# Fitting an antibody to a DUF3006 protein

A phenylalanine sits on a strand of our target, just past a loop that carries an aspartate and a glutamine. What should an antibody offer such a mixed surface? The target is the DUF3006 domain-containing protein of Halalkalibacter oceani, and the binder is an antibody Fv. Every structure and outcome here is computed, and none is measured.

Target sequence: MKAVIDRIVDQAFVVLLVGTEEKEMIFPKEAFSFPVKEGLQLDIELAGDQLLRAKKADTPNKADPLERLRKRQHSRYKRKER

Starting design: VH: EVQLQQSGAELVRPGASVKLSCKASGYIFTDLPMHWVKQTPVHGLEWIGAILPSVGVTVYNQKFKGKATLTADISSTTAYMELRSLTSEDSAVYFCISMNQNQGVDYWGQGTTLTVSS VL: DIVMTQSPSSLAVSAGEKVTLSCKSSQSLFNDDMNRNLLAWYQQKPGLSPTLLIYWASTRDSGVPDRFTGSGSGTDFTLTITSVQAEDLAVYYCKQENDLNTFGGGTKLEIK

Predicted complex (target, then binder):
């Protein structure tokens, strides 16, 4: 299933938006075998709340960056404005 | 006023386990990550790991994997760190810190002195 | 792993002097997502918990006197204290925040 890295809290916790519903899920940075960055598109495999597998997506998501930012404003771990 | 009240000094024997507590007040407990730090004269400050209280997700410094276990109880607004298989090298002052580095937020507890003595 | 090196390990100065403390990282601390150098400075007075002085390399925390100035970028960072005062007796730590967290070894500042 598709996910995008929405933000990285304290450079330690990776917040994903998962699927078309963009459900927020949080995983430790160590769960990713590759460098993580905001906006990175992923193909993931879940077992309930557990991340079984994650890799960089073959087809990039072209979602509007402003739309992503607006969604993050409803998150518990909000970014400081730039 | 944000406060992190840590549990009192501990004197324990080698091989035992200890569970240190950090009671938070003055903010919404689930809004900030909780970090833990070890201080010794030899190594100075060492970051142990962090927990997100709302979801219980943890990240550890590799050095402390298998030594430290972080938990949080939302209903009591209390974070915990369990240290297992204690040795004299675990003798230190331990701090909890309510922190969000993305927002420049940083609140320290008063520290807990742990002494591991045979 | 990012290695943090602070220098000097200790120094003693007279009140009113200017001091410069060095902190160097083995890797760049510039974070593209944050558009910041993720470097913090902490002050720990004797018998007390550390307190945040500087974050993002050069931003003073609220209530920190303007005699404390953070500067630098990439791998080289400096804490400058102009007109050192008696209450500045402390150990000063830098901390990288770009890949988890790593503290430097600290610099002990004494006032003659």
């Amino acid at each position: 299933m598709k996910a995008v890295i929405d933000r990285i809290v304290d450079q330690a916790f990776v917040v994903l938006l998962v699927g078309t519903e963009e459900k927020e899920m949080i995983f430790p940075k160590e769960a990713f075998s590759f460098p993580v960055k905001e906006g990175l598109q992923l193909d993931i495999e879940l077992a309930g709340d557990q991340l079984l597998r994650a890799k960089k997506a073959d087809t990039p998501n072209k979602a509007d960056p402003l739309e992503r930012l607006r969604k993050r404003q409803h998150s518990r771990y909000k970014r400081k404005e730039r | 006023e944000v406060q992190l009240q840590q549990s009192g000094a501990e004197l324990v024997r080698p091989g035992a386990s200890v569970k240190l507590s950090c009671k938070a007040s003055g903010y919404i407990f689930t809004d900030l990550p909780m970090h833990w730090v070890k201080q010794t004269p030899v190594h100075g400050l060492e970051w142990i790991g962090a927990i997100l209280p709302s979801v219980g997700v943890t990240v550890y410094n590799q050095k402390f994997k298998g030594k430290a276990t972080l938990t949080a109880d939302i209903s009591s607004t209390t974070a915990y760190m369990e240290l297992r298989s204690l040795t004299s090298e675990d003798s230190a002052v331990y701090f909890c810190i309510s922190m969000n580095q993305n927002q420049g937020v940083d609140y320290w507890g008063q520290g807990t002195t742990l002494t591991v003595s045979s | 792993d990012i290695v943090m090196t602070q220098s000097p390990s200790s120094l003693a100065v007279s009140a009113g002097e200017k001091v410069t403390l060095s902190c160097k990282s083995s890797q760049s601390l510039f974070n593209d997502d944050m558009n910041r150098n993720l470097l913090a400075w902490y002050q720990q007075k004797p018998g007390l918990s550390p307190t945040l002085l500087i974050y993002w390399a050069s931003t003073r925390d609220s209530g920190v006197p303007d005699r404390f100035t953070g500067s630098g970028s990439g791998t080289d960072f400096t804490l400058t204290i102009t007109s050192v005062q008696a209450e500045d007796l402390a150990v000063y730590y830098c901390k990288q925040e770009n890949d988890l967290n790593t503290f430097g070894g600290g610099t002990k500042l004494e006032i003659k």

Numbering is sequential along each chain. Binder residues carry VH or VL, and all others belong to the target. At the start, CDR-H2 covers Phe13, CDR-H3 meets Asp10, and CDR-L1 meets Gln11. We compare each variant with the working design, the best one so far.

## 1. VH Val59Pro

Would we predict better or worse binding after VH Val59Pro? Neither, it should be similar. Like valine, proline rests against Ala12, Phe13 and Pro28. The neighboring VH Tyr60 gains a backbone hydrogen bond to Glu30 without evident benefit, so the starting design stays.

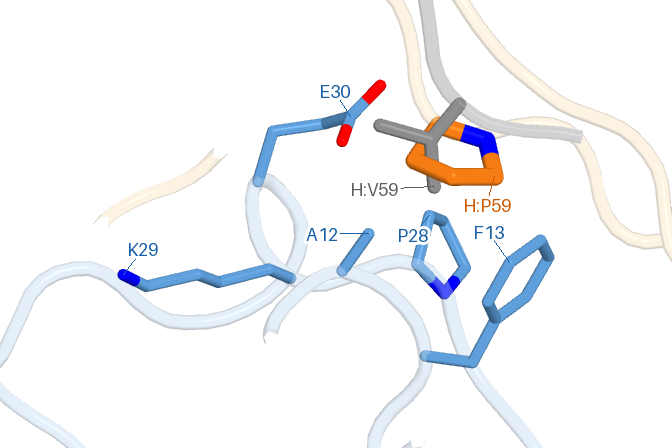
VH Val59Pro near Ala12, Phe13 and Pro28, with the old side chain gray, the new one orange and target residues blue. Here and below, any dashes link polar atoms that lie close in one sampled model; the discussion ignores those that don't recur across predictions.

## 2. VH Asn102Gln and VL Asn98Phe

Up, down, or flat: predicted binding after VH Asn102Gln with VL Asn98Phe? Far down. In CDR-H3, the longer glutamine loses asparagine's hydrogen bonds to the backbone of Ile8 and Asp10, and CDR-H1 loses contacts with Arg76 and Tyr77. Either residue at VL 98 only grazes Gln11 and Lys29. We cannot divide the blame between the substitutions.

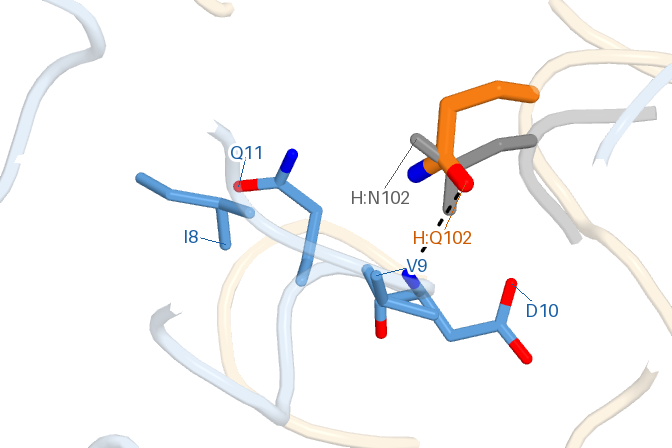
VH Asn102Gln beside target residues Ile8 to Gln11.

## 3. VL Met34Glu

What would you anticipate from VL Met34Glu? Essentially no predicted change. This CDR-L1 methionine only brushes the target, so there is probably little to lose. Glutamate sits near the similarly charged Glu38, which appears tolerable but brings no gain.

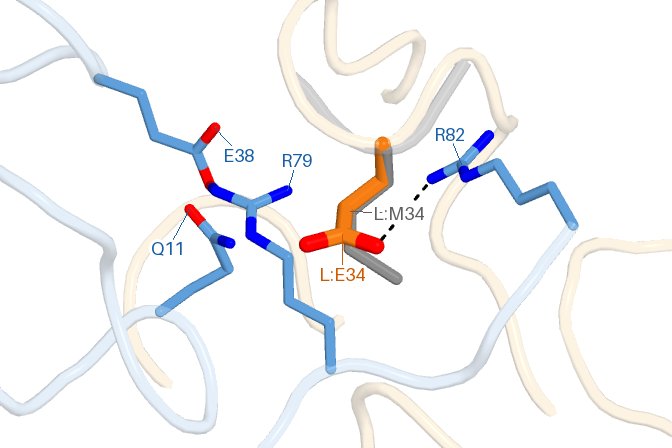
VL Met34Glu with Gln11, Glu38, Arg79 and Arg82.

## 4. VH Ser54Asp

Better or worse after VH Ser54Asp? Worse, by prediction. In CDR-H2, serine's hydrogen bond to Tyr77 gives way to a salt bridge with Arg76, while VH Thr30 loses its hydrogen bond to that arginine. The new charge pair may not repay those losses.

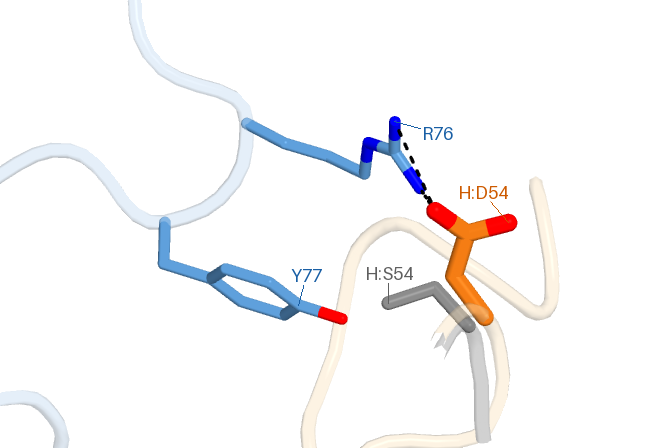
VH Ser54Asp beside Arg76 and Tyr77.

## 5. VH Met99Ala

Does predicted binding rise, fall or hold after VH Met99Ala? It rises, and alanine joins the working design. Both side chains hardly reach Asp10 from CDR-H3, so the differences lie elsewhere. VH Pro33 trades Tyr77 for Val9, VL Leu100 gains a backbone hydrogen bond with Gln11, and hydrogen bonds to Arg76 and Lys78 disappear. Removing bulk may let nearby loops settle, though the Gln11 bond also appears in variants that bring no gain.

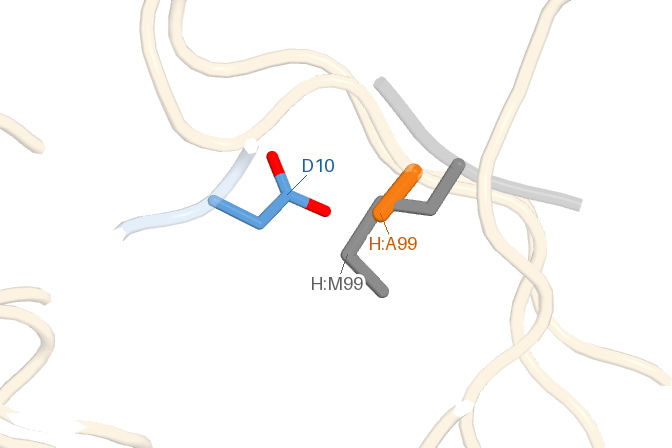
VH Met99Ala near Asp10.

## 6. VH Asp31Glu

If you tried VH Asp31Glu, what would you expect? Much the same computed binding. This CDR-H1 aspartate pairs with Arg76 in the starting design but has no stable partner in the working design. The longer glutamate finds none either.

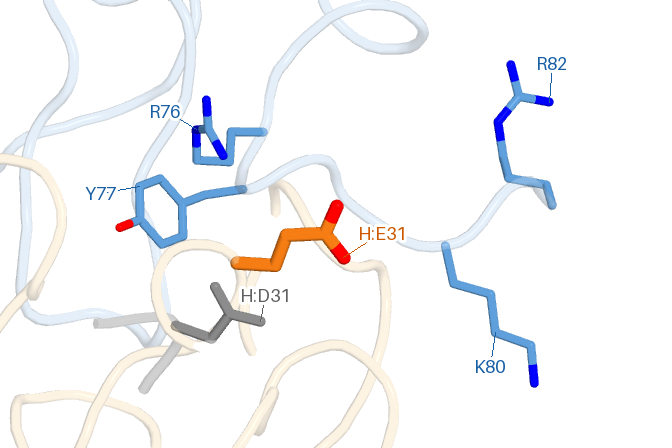
VH Asp31Glu with Arg76, Tyr77, Lys80 and Arg82.

## 7. VL Asn31Val

Would VL Asn31Val help or hurt? It is predicted to hurt badly. Valine's side chain cannot make asparagine's hydrogen bond to Gln11 and keeps no lasting contact. The backbone bond from VL Leu100 to Gln11 also goes, as does the packing of VL Asp33 against Glu38. Contact with Gln11 may steady this whole corner.

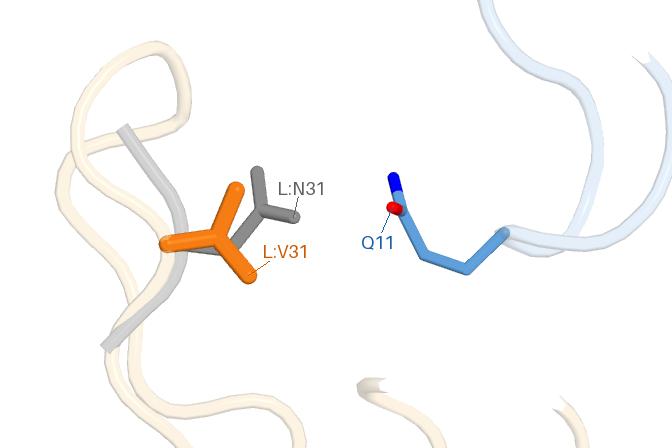
VL Asn31Val beside Gln11.

## 8. VL Asn31Phe

Up, down, or flat with VL Asn31Phe? Down, the prediction says. The ring lies against Gln11 but cannot replace the hydrogen bond. Keeping some contact may explain why it costs less than valine, and we retain asparagine.

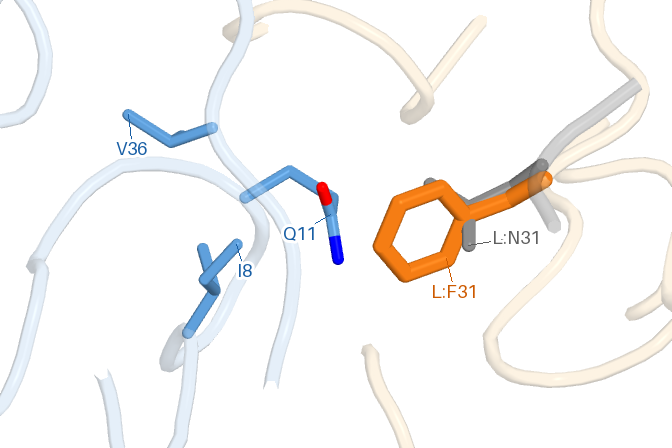
VL Asn31Phe with Ile8, Gln11 and Val36.

## 9. VH Val55Asp

What outcome would you anticipate for VH Val55Asp? A steep predicted decline. This CDR-H2 valine lightly touches Ile26, and a charge may be unwelcome beside that hydrophobic side chain. The variant cannot be placed reliably on the target, so we have no new contacts to check that idea against.

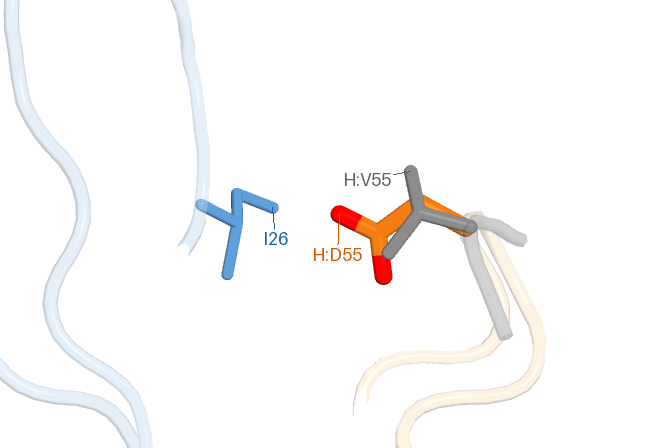
VH Val55Asp near Ile26, with the variant laid onto the earlier design's pose.

## 10. VH Val59Pro and VL Met34Arg

Better or worse after VH Val59Pro together with VL Met34Arg? Better, as modelled, and both enter the working design. Arginine forms a salt bridge with Glu38, where methionine merely skimmed Gln11. Proline keeps valine's three partners, VH Tyr60 again bonds to Glu30, and VH Val57 reaches Ile26. Proline's earlier flat result makes the salt bridge a tempting explanation, but the background has changed and arginine is untested alone.

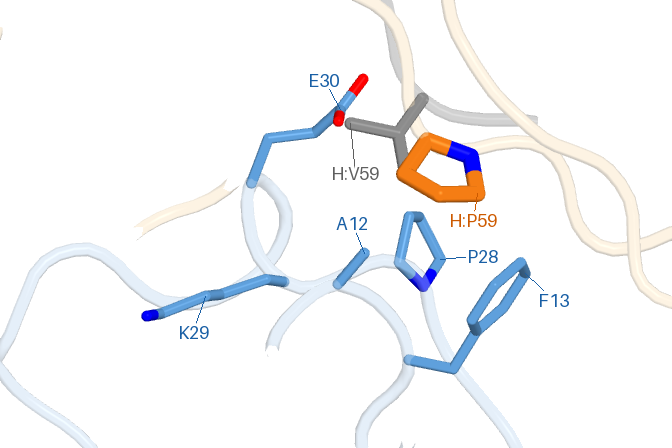
VH Val59Pro with Ala12, Phe13, Pro28 and Glu30.

## 11. VH Asn102Asp

Which way does predicted binding move after VH Asn102Asp? It stays flat, so we keep asparagine. Aspartate gives up hydrogen bonds to Gln11 and the Ile8 backbone, and brings its negative charge near Asp10. Meanwhile VL Arg34 picks up a bond to the Ile8 backbone, which may compensate.

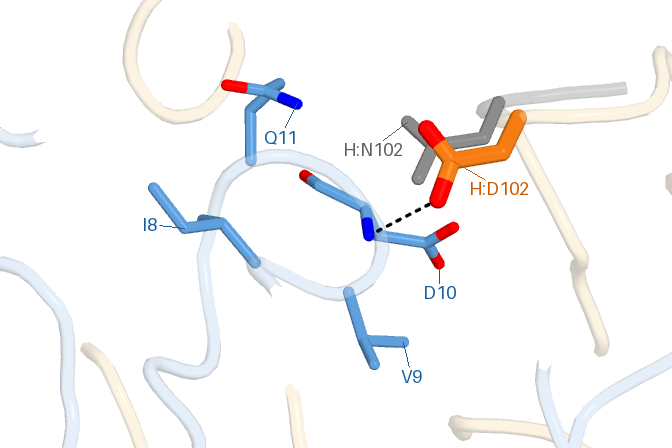
VH Asn102Asp beside target residues Ile8 to Gln11.

## 12. VH Val55Glu

What would you expect of VH Val55Glu? A decline in computed binding. Valine now sits against Ile26, and glutamate preserves that contact while adding a salt bridge to Arg76. Both acids fare poorly here, which suggests a cost to placing negative charge by this hydrophobic patch. Glutamate's longer reach may soften it.

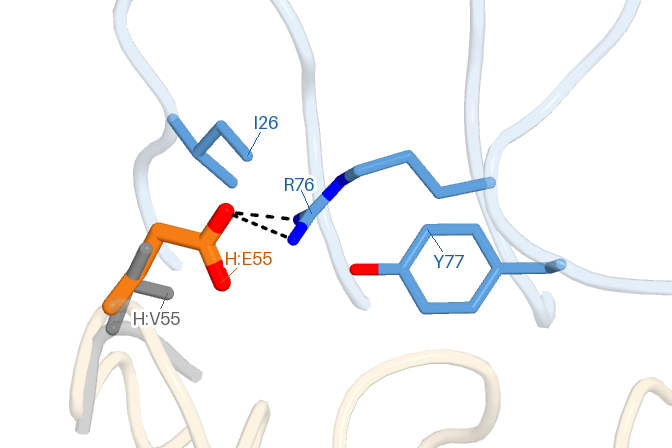
VH Val55Glu with Ile26, Arg76 and Tyr77.

## 13. VH Asn100Arg

Would binding be stronger or weaker with VH Asn100Arg? Weaker, by prediction. Like asparagine, this CDR-H3 arginine scarcely meets Asp10, and no salt bridge forms. VH Pro33 loses Val9, and VH Asn102 loses its hydrogen bonds to Ile8 and Gln11. The larger side chain may disturb its neighbors while offering nothing in return.

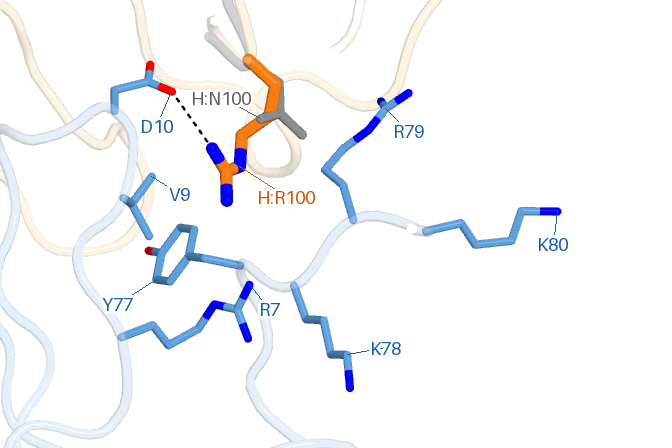
VH Asn100Arg with Val9, Asp10 and Lys78 among the surrounding target residues.

## 14. VL Leu100Phe

Up, down, or flat after VL Leu100Phe? Predicted binding goes up, and we carry phenylalanine forward. This CDR-L3 position keeps its backbone hydrogen bond with Gln11 and its packing against Ala12 and Lys29, and now extends to Glu30. The broader ring probably covers more surface without displacing anything.

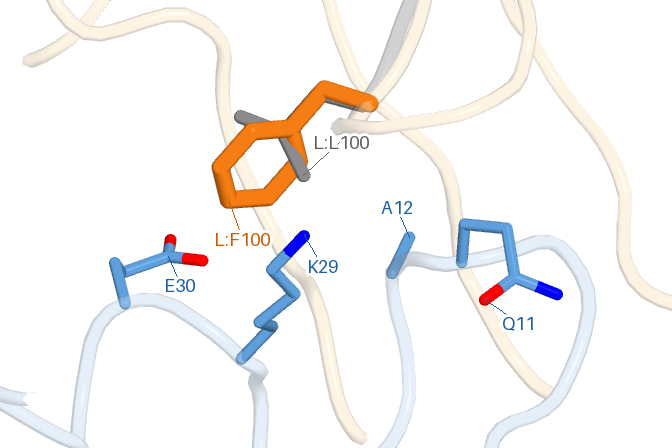
VL Leu100Phe with Gln11, Ala12, Lys29 and Glu30.

## 15. VL Leu38Tyr

And if you tried VL Leu38Tyr? Essentially no change is predicted. Leucine and tyrosine both lean on Gln11 from CDR-L1, and the ring and hydroxyl find no new partner. Leucine stays.

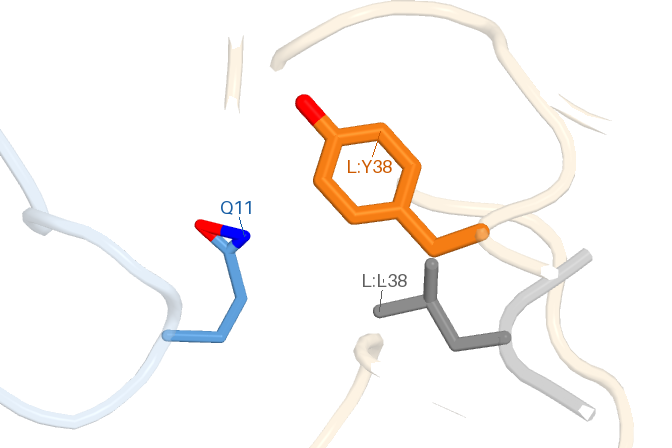
VL Leu38Tyr beside Gln11.

## 16. VH Ala50Tyr

Better or worse after VH Ala50Tyr? Far worse, according to the prediction. This small CDR-H2 side chain lies directly against Phe13, where tyrosine probably has no room. Crowding remains an inference, because the variant yields no trustworthy bound structure.

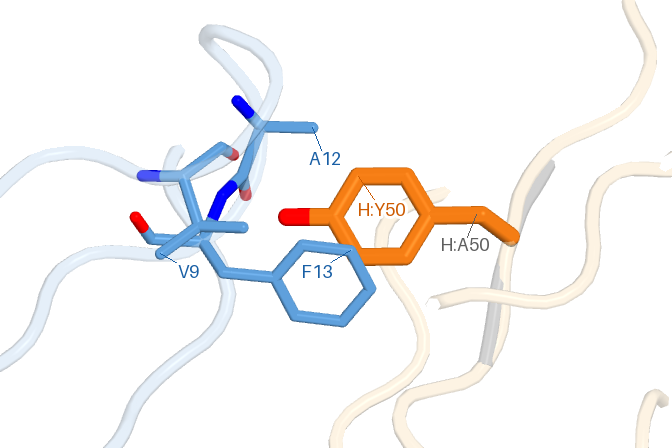
VH Ala50Tyr near Val9, Ala12 and Phe13, with the variant laid onto the earlier design's pose.

## 17. VH Pro59Leu

Does computed binding rise, fall or hold after VH Pro59Leu? It falls sharply. Leucine keeps proline's partners and adds Glu30, but VH Tyr60 loses its hydrogen bond to Glu30, VH Lys65 stops packing against it, and VH Val57 leaves Ile26. Valine and proline both fit here, so leucine may simply reach too far.

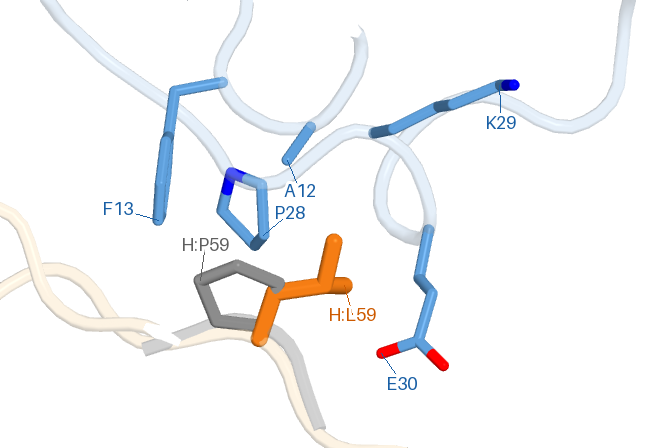
VH Pro59Leu near Ala12, Phe13, Pro28 and Glu30, with the old binder laid onto the new pose.

## What does this target want?

The best design combines VH Val59Pro, VH Met99Ala, VL Met34Arg and VL Leu100Phe. It is predicted to bind far better than the start, and its interface is modelled with confidence.

Final design: VH: EVQLQQSGAELVRPGASVKLSCKASGYIFTDLPMHWVKQTPVHGLEWIGAILPSVGVTPYNQKFKGKATLTADISSTTAYMELRSLTSEDSAVYFCISANQNQGVDYWGQGTTLTVSS VL: DIVMTQSPSSLAVSAGEKVTLSCKSSQSLFNDDRNRNLLAWYQQKPGLSPTLLIYWASTRDSGVPDRFTGSGSGTDFTLTITSVQAEDLAVYYCKQENDFNTFGGGTKLEIK

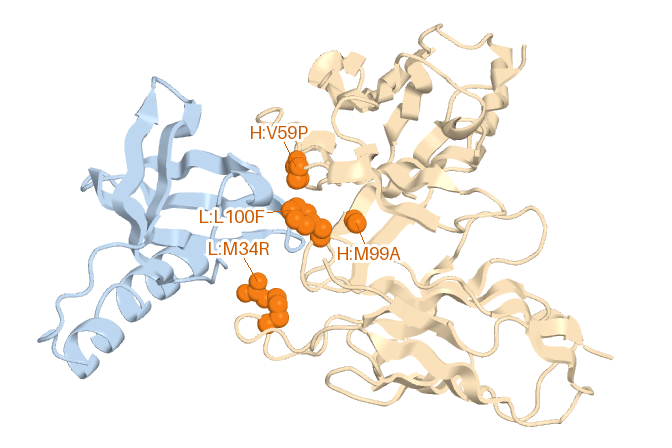
The final complex, with the target pale blue, the binder pale orange and side chains that differ from the start as orange spheres.

Over Phe13, Ile26 and Pro28, the predictions favor a compact, nonpolar surface: VH Ala50, Val55 and Pro59, alongside the unvaried VH Leu52 and Val57. At the Asp10 and Gln11 loop they favor hydrogen bonding, most clearly from VL Asn31. VH His35 and Gln101 hold Asp10, though neither is varied, and nearby VH 99 does better small. Toward the edges, they favor an aromatic ring at VL 100 and, together with VH Pro59, an arginine at VL 34 facing Glu38. VH Lys65 and VL Asp99 supply further salt bridges, to Glu30 and Lys29 respectively.

The predictions argue against bulk at VH 50, leucine at VH 59, acids at VH 54 and 55, arginine at VH 100, and nonpolar replacements for VL Asn31. They also favor judging a new contact by what happens around it, since even an added salt bridge can accompany weaker predicted binding.